The target is the DUF1878 domain-containing protein from Anaerobacillus.

Target sequence: METNEEKILKLEFYQELLLSVTNTAYPFYSLIINNKLSKKEVEEIFYLCKHLNNEYEKQKEEGFVTFFPLLTHFVGMLNYKLDPFQTLGALHDQGIYRDLTNELIKASKQT

Starting nanobody, numbered sequentially along the chain: DVQLQASGGGSVQAGGSLRLSCVASQNIFSLVSMGWYRQVPGSQRERVALIFKDLTFYAGSVEGRFTISRDNAKNSIYLQMNNLKPEDSAVYYCRAYLDRGYWGQGTQVTVSS

Folding the sequences together gives this model.
């Protein structure tokens, strides 16, 4: 019978193997693992992104072409364990809210 | 590795001002971002201010009272804290990001009412 300690050690080994094969393809998931975010913390990040994406779509429909206030909101609300600008790049490269993150990256470069 | 040295903490009466300094061991032009964080015992660290290129960002609780700045010639960032309140009391840390996050040692800020 496998003990809980043995299960934990096995899961940690699987985590190491998965990181080695996914690091460049899944840069946001790599940030989560490397910075030891909990499931709840990750859910809060996705909630933040969903909220900002809803605002982005509304503003885009209203004719907005720049989105600096959304960038300010993202930086202010993002979990402290993650660097906001590294995270924007990782989300974009992994295709998570790609249009939103692309516009926030553009906003970070124009000023 | 980036080494960071924070200083400038101390005790001050409510309404007072302090200026924190953080000196980096390397040219801060090569860094992605730098910032100030604070922590009260029993709580998680809070991002207080961040500088990225020419952009500055602040927590809502300090907006209008705190100013982050940098001096590239001195490899330093600063946090000017004005109109301090008792709730600003915390250990303040500077952080730099390059390939990962690097933390300085904390400097205590104590604001008495």
């Amino acid at each position: 019978m496998e003990t809980n300690e043995e299960k934990i050690l096995k899961l940690e080994f699987y985590q190491e193997l998965l990181l080695s094969v996914t690091n460049t393809a899944y840069p946001f998931y790599s940030l989560i693992i490397n910075n030891k975010l909990s499931k709840k913390e990750v859910e809060e990040i996705f909630y933040l992104c969903k909220h900002l994406n809803n605002e982005y779509e509304k503003q885009k429909e209203e004719g907005f072409v720049t989105f600096f206030p959304l960038l300010t909101h993202f930086v202010g609300m993002l979990n402290y364990k993650l660097d906001p600008f590294q995270t924007l790049g990782a989300l974009h490269d992994q295709g998570i809210y790609r249009d939103l993150t692309n516009e926030l990256i553009k906003a970070s470069k124009q000023t | 590795d980036v080494q960071l040295q924070a200083s400038g903490g101390g005790s001050v009466q409510a309404g007072g001002s302090l200026r924190l300094s953080c000196v980096a061991s390397q040219n801060i032009f090569s860094l992605v971002s730098m910032g100030w964080y604070r922590q009260v015992p029993g709580s998680q660290r809070e991002r207080v201010a961040l500088i990225f290129k020419d952009l500055t960002f602040y927590a809502g609780s300090v907006e209008g009272r705190f100013t982050i700045s940098r001096d590239n010639a001195k490899n330093s960032i600063y946090l000017q804290m004005n109109n301090l309140k008792p709730e600003d009391s915390a250990v303040y840390y500077c952080r730099a990001y390059l390939d990962r996050g690097y933390w300085g040692q904390g400097t205590q800020v104590t604001v008495s009412s």

All structures and effects on binding described here are computed predictions, not measurements.

## Trial 1: Positions 57 and 95

The binder receives two changes, F to M at position 57 in CDR2 and R to F at position 95 in CDR3. The pair is predicted to be damaging. In the starting design, F57 lies against the target's F68, L71, T72, V75 and F85, while R95 only grazes the target around D83. The variant cannot be placed reliably, so its contacts are unknown. A flexible methionine may cover this largely hydrophobic patch less well than a ring, but either change could be responsible. The starting sequence remains the working design.

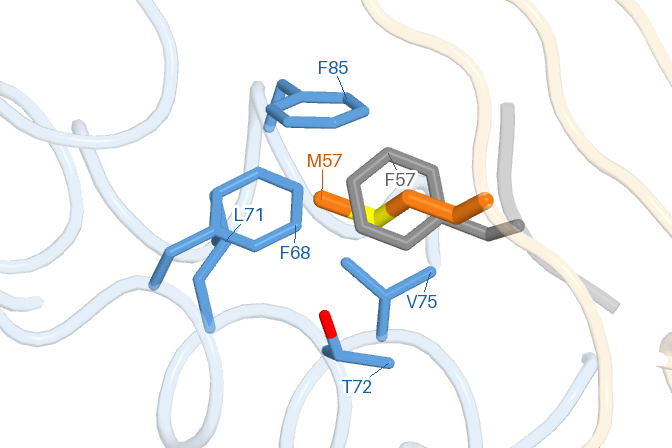
F to M at position 57 beside target F68, L71, T72, V75 and F85, with the old side chain gray, the new one orange and target residues blue. These views use one predicted model apiece and draw its polar contacts as dashes; a bond that most other predictions lack is treated as absent in the text.

## Trial 2: Position 33

Changing S to T at position 33, in CDR1, is predicted to be strongly damaging. The serine hydrogen-bonds to target D83, whereas the variant has no dependable pose. Threonine keeps the hydroxyl but adds a methyl group, which suggests little room for branching here. Serine stays.

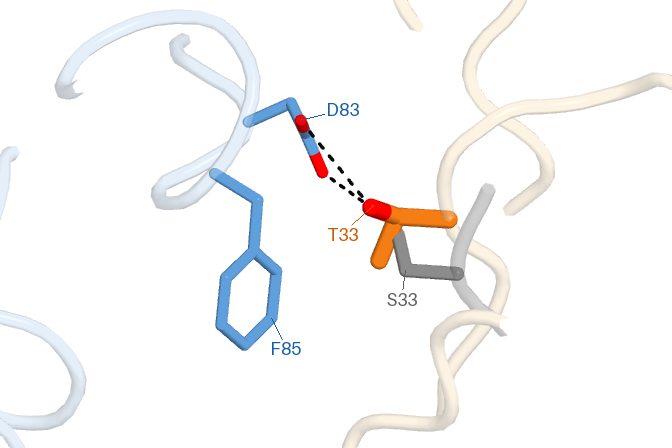
S to T at position 33, with target D83 and F85.

## Trial 3: Positions 55 and 59

Two CDR2 changes, L to Y at position 55 and A to L at position 59, are together predicted to be advantageous. L55 lay against target F68, S108 and T111; the tyrosine meets F68 and T72. A59 had no lasting contact, but the longer leucine reaches target Y80. Both ring-to-ring packing and added hydrophobic contact could contribute.

The binder also shifts. Its S33 gives up the hydrogen bond to target D83 and joins binder V32 against target F85. Binder Q44 and R45 leave target Y80, with Q44 moving to target K36. This variant becomes the working design.

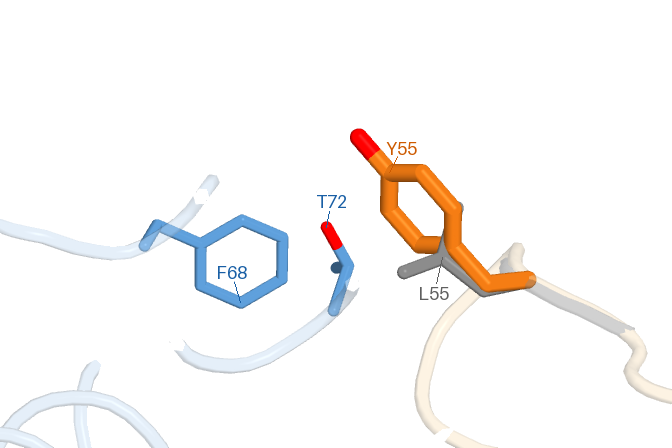
L to Y at position 55 near target F68 and T72, with the old binder overlaid on the new pose.

## Trial 4: Positions 33 and 53

This trial combines S to L at position 33 with K to L at position 53, in CDR2. The result is predicted to be severely damaging. In the working design, S33 touches target F85, while K53 rests on target F68 and hydrogen-bonds to the backbone of target Q110. No reliable placement emerges for the variant. Leucine may be too bulky at 33 and cannot form a side-chain hydrogen bond at 53. Neither change is kept.

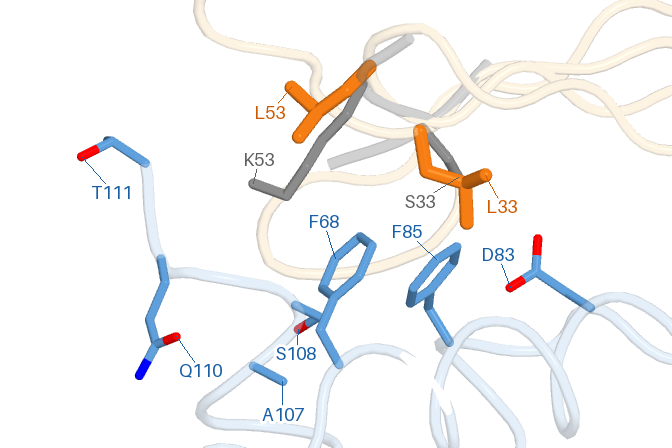
S to L at position 33 and K to L at position 53, overlaid on the earlier pose near target residues including F68, D83, F85 and Q110.

## Trial 5: Position 57

On its own, F to N at position 57 is predicted to be highly damaging. The phenylalanine covers target V75 and G76, and without it the binder's position is uncertain. A small polar amide is probably a poor partner for this nonpolar stretch of helix. The working design retains F57.

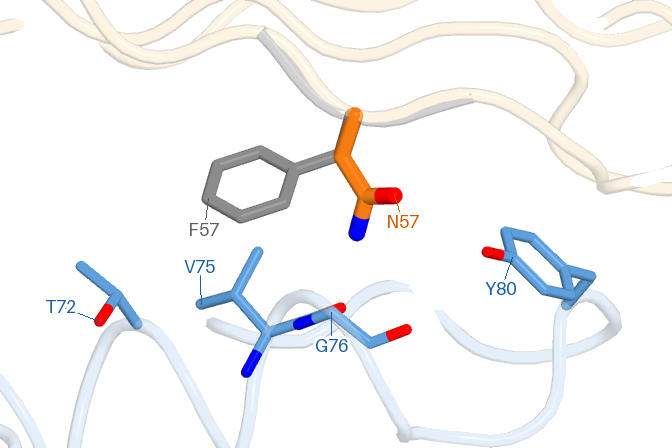
F to N at position 57, overlaid on the earlier pose beside target T72, V75, G76 and Y80.

## Trial 6: Positions 52 and 53

In CDR2, F to Q at position 52 accompanies K to L at position 53, a combination predicted to be strongly damaging. F52 nestles among target F68, L71, F85 and S108, of which glutamine keeps only F85. L53 loses the lysine's contacts with target F68 and Q110. The pose shifts, and binder V32 leaves target F85. Lost hydrophobic packing and the missing hydrogen bond are both plausible causes, and both changes are dropped.

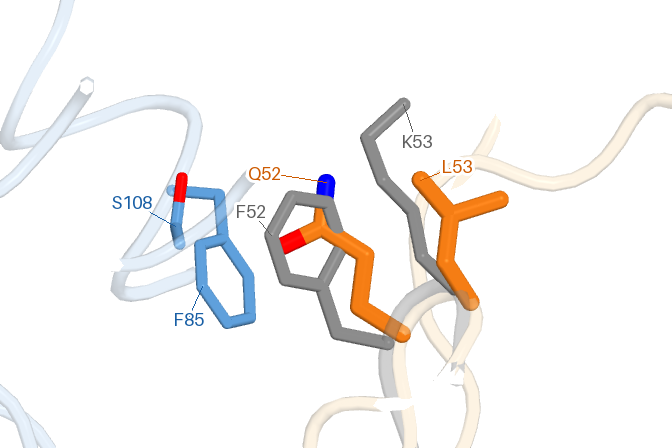
F to Q at position 52 and K to L at position 53 near target F85 and S108, with the old binder overlaid on the new pose.

## Trial 7: Position 97

The CDR3 change of Y to D at position 97 is predicted to be severely damaging. Tyrosine lies against target F85 and Q86, whereas aspartate ends up beside target D83, bringing two negative charges together. Binder V32 and S33 also lose target F85 as the pose moves. Repulsion probably compounds the loss of the ring, and Y97 stays.

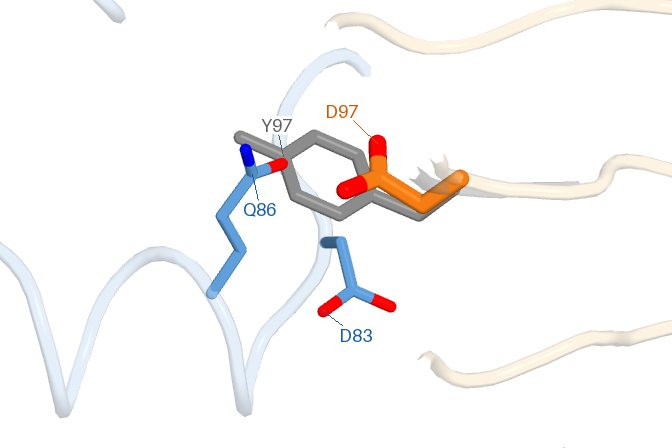
Y to D at position 97 near target D83 and Q86, with the old binder overlaid on the new pose.

## Trial 8: Positions 58 and 59

Next come Y to I at position 58 and L to P at position 59, both in CDR2. Their joint effect is predicted to be highly damaging. Both original residues engage target Y80, Y58 through a backbone hydrogen bond and L59 through packing. The variant finds no trustworthy pose. Proline restricts the backbone and could disturb both contacts, although isoleucine may share the blame. The working design is unchanged.

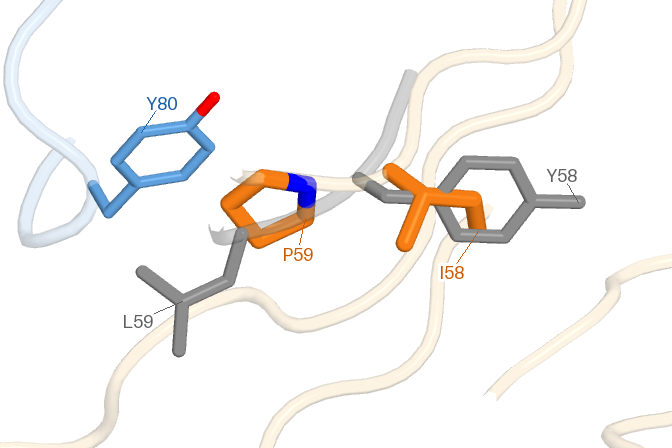
Y to I at position 58 and L to P at position 59, overlaid on the earlier pose beside target Y80.

## Trial 9: Positions 29 and 55

Pairing F to S at position 29, in CDR1, with Y to L at position 55 is predicted to be strongly damaging. Neither residue at 29 makes a persistent target contact. At 55, leucine keeps target F68 but trades T72 for S108, and the shifted binder draws its V32 and S33 away from target F85. This fits a preference for a ring at 55, though losing F29 could also reshape CDR1. The pair is discarded.

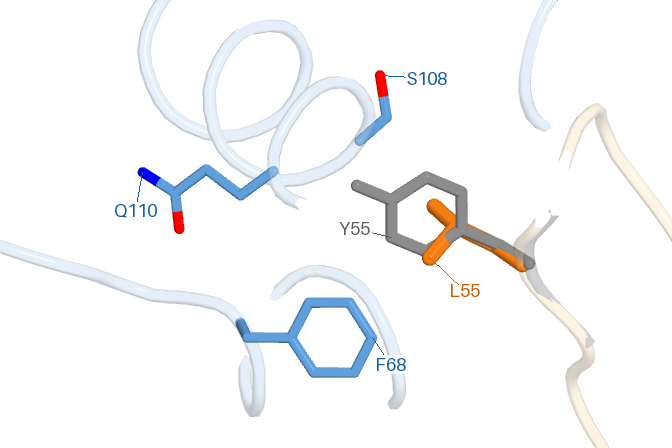
Y to L at position 55 near target F68, S108 and Q110, with the old binder overlaid on the new pose.

## Trial 10: Positions 52 and 95

Here F to A at position 52 joins R to H at position 95, and the outcome is predicted to be severely damaging. In the working design, R95 forms a salt bridge with target D83 and a hydrogen bond with target Q86. Histidine is shorter and mostly uncharged, while alanine lacks the ring that fills the space by target F68, L71 and F85. Either loss could matter, but the variant's pose is too uncertain to show its contacts. F52 and R95 remain.

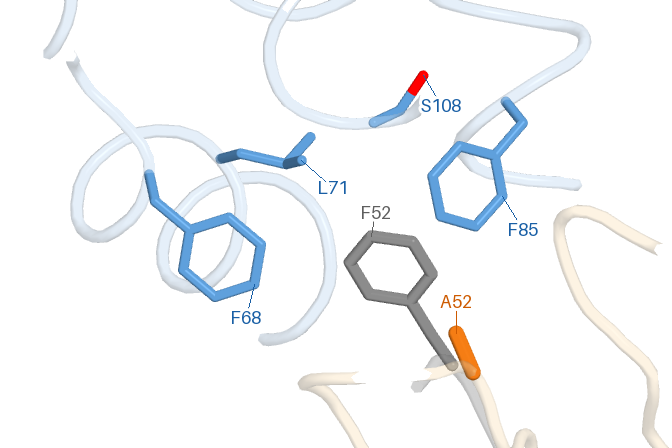
F to A at position 52, overlaid on the earlier pose among target F68, L71, F85 and S108.

## Trial 11: Position 50

A single CDR2 change, L to V at position 50, is predicted to be damaging. Leucine sits against target P84; valine loses that contact and merely brushes target F85. The pose shifts, breaking the backbone hydrogen bond between binder R47 and target Y80. Since both side chains are hydrophobic, reach or shape seems to be what matters. Leucine is retained.

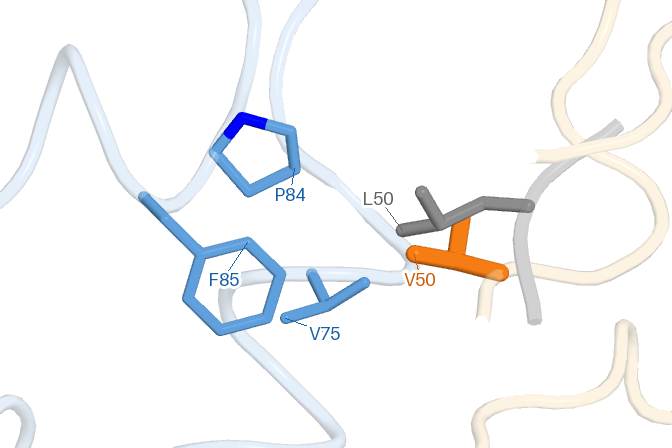
L to V at position 50, with target V75, P84 and F85.

## Trial 12: Positions 59 and 95

Together, L to N at position 59 and R to I at position 95 are predicted to be damaging. Neither new residue holds a steady contact, so position 59 loses target Y80 and position 95 loses target D83 and Q86. The binder shifts as well. Each change appears mismatched, with a polar group replacing a hydrophobic contact and a hydrocarbon replacing a charge partner. Neither is carried forward.

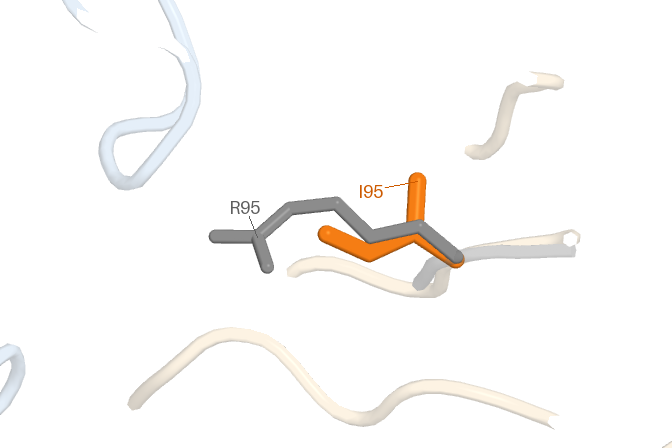
R to I at position 95, with the old binder overlaid on the new pose and no target residue near enough to draw.

## Trial 13: Position 32

In CDR1, V to I at position 32 is predicted to be advantageous. Isoleucine preserves valine's contact with target F85 and also reaches target K109. Its extra carbon probably extends the packing while keeping a similar branched shape. I32 enters the working design.

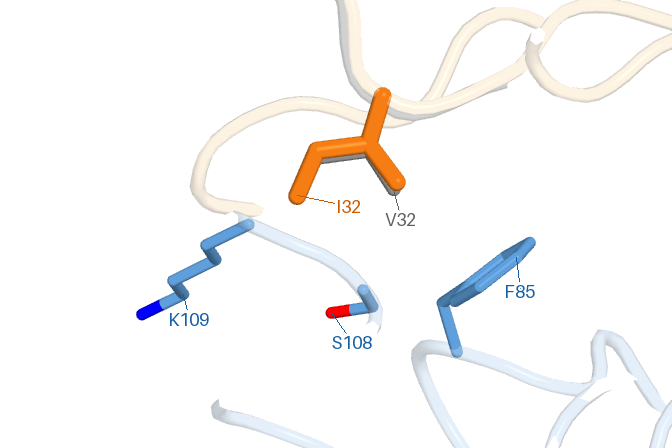
V to I at position 32, with target F85, S108 and K109.

## Trial 14: Positions 52 and 59

Combining F to Y at position 52 with L to F at position 59 is predicted to be highly damaging. F52 is surrounded by target F68, L71, F85 and S108, and L59 touches target Y80; the variant cannot be positioned with confidence. A hydroxyl may be hard to bury at 52, or a rigid ring may crowd the site at 59. Both changes are set aside.

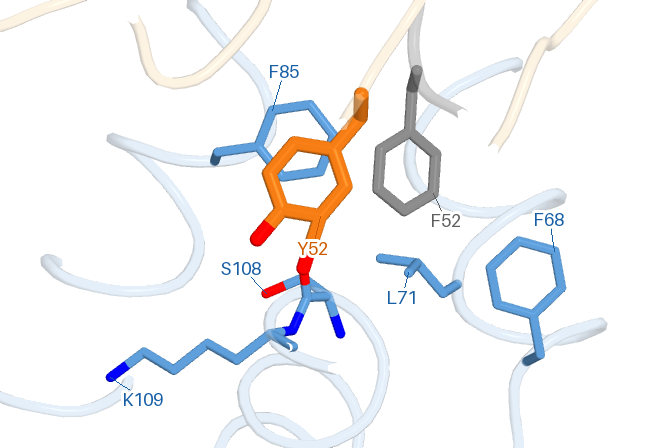
F to Y at position 52, with target F68, L71, F85, S108 and K109.

## Trial 15: Positions 55 and 59

The changes are Y to F at position 55 and L to M at position 59, and the pair is predicted to be advantageous. F55 keeps the tyrosine's contact with target F68 but not T72. M59, like leucine, rests on target Y80, and the backbone of binder G60 gains a hydrogen bond to that residue. The hydroxyl at 55 appears dispensable, and flexible methionine may let the neighboring backbone settle, but the two contributions cannot be separated. Both join the working design.

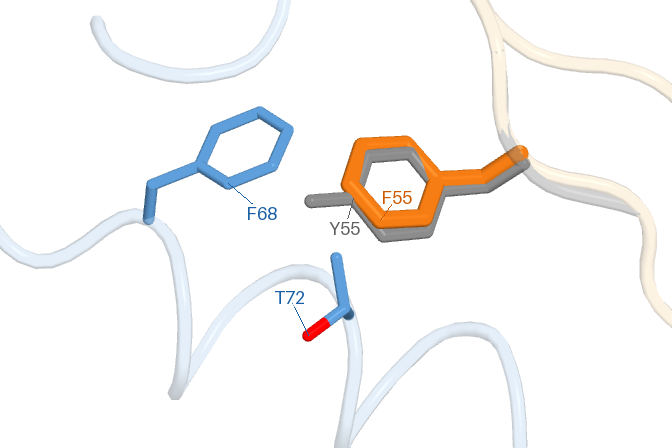
Y to F at position 55, with target F68 and T72.

## Trial 16: Position 97

Changing Y to F at position 97 is predicted to be strongly damaging. The ring leaves target F85 and Q86 for D83, and in the shifted pose binder I32 and S33 also lose target F85. The hydroxyl may help orient the ring near the polar Q86, although the contacts do not fully explain so large an effect. Tyrosine stays.

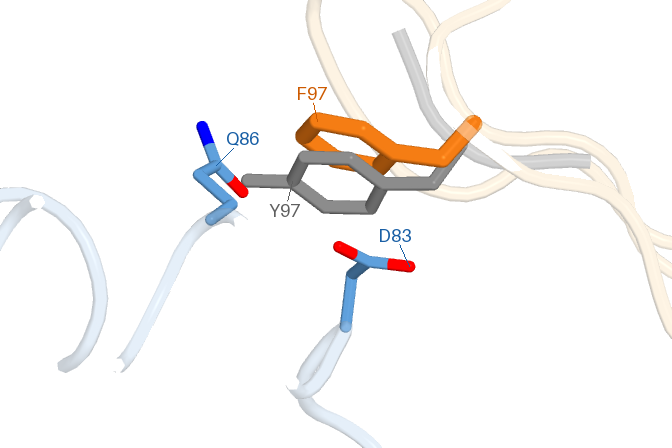
Y to F at position 97 near target D83 and Q86, with the old binder overlaid on the new pose.

## What the target wants from a binder

The best design is that of trial 15, which is predicted to bind far better than the start. Its net changes are V to I at position 32, L to F at position 55 and A to M at position 59.

Final sequence: DVQLQASGGGSVQAGGSLRLSCVASQNIFSLISMGWYRQVPGSQRERVALIFKDFTFYMGSVEGRFTISRDNAKNSIYLQMNNLKPEDSAVYYCRAYLDRGYWGQGTQVTVSS

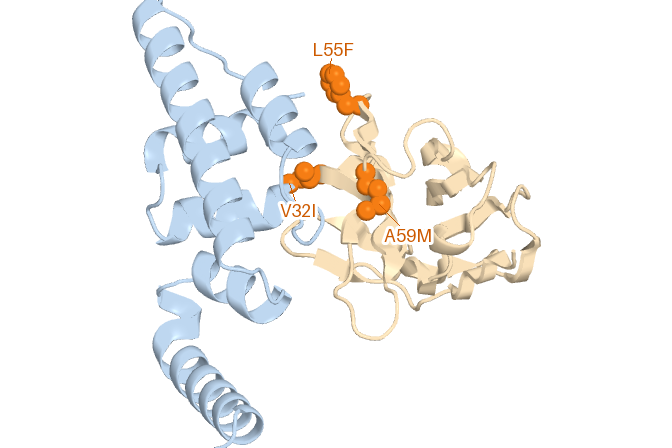
The final complex, with the target pale blue, the binder pale orange and side chains that differ from the start as orange spheres.

The predictions favor hydrophobic coverage of the target surface around F68, V75, P84 and F85. The binder supplies it with phenylalanines at 52 and 57, an aromatic ring at 55, leucine at 50 and isoleucine at 32, alongside a small serine at 33. Target Y80 provides another anchor, met by a flexible nonpolar side chain at binder position 59 and by backbone hydrogen bonds from binder R47 and G60.

For the polar contacts, the favored binder keeps arginine at 95 for target D83 and Q86, tyrosine at 97 against target F85 and Q86, and lysine at 53 for the backbone of target Q110. The preferences at binder positions 52, 53, 55, 59 and 95 are less certain because they rest on paired changes.

The predictions argue against enlarging the binder's S33, shortening L50, making F57 small and polar, or replacing Y97 with either an acid or a ring without its hydroxyl. They also disfavor variants that pull binder position 32 away from target F85, even when binder S33 regains its hydrogen bond to target D83.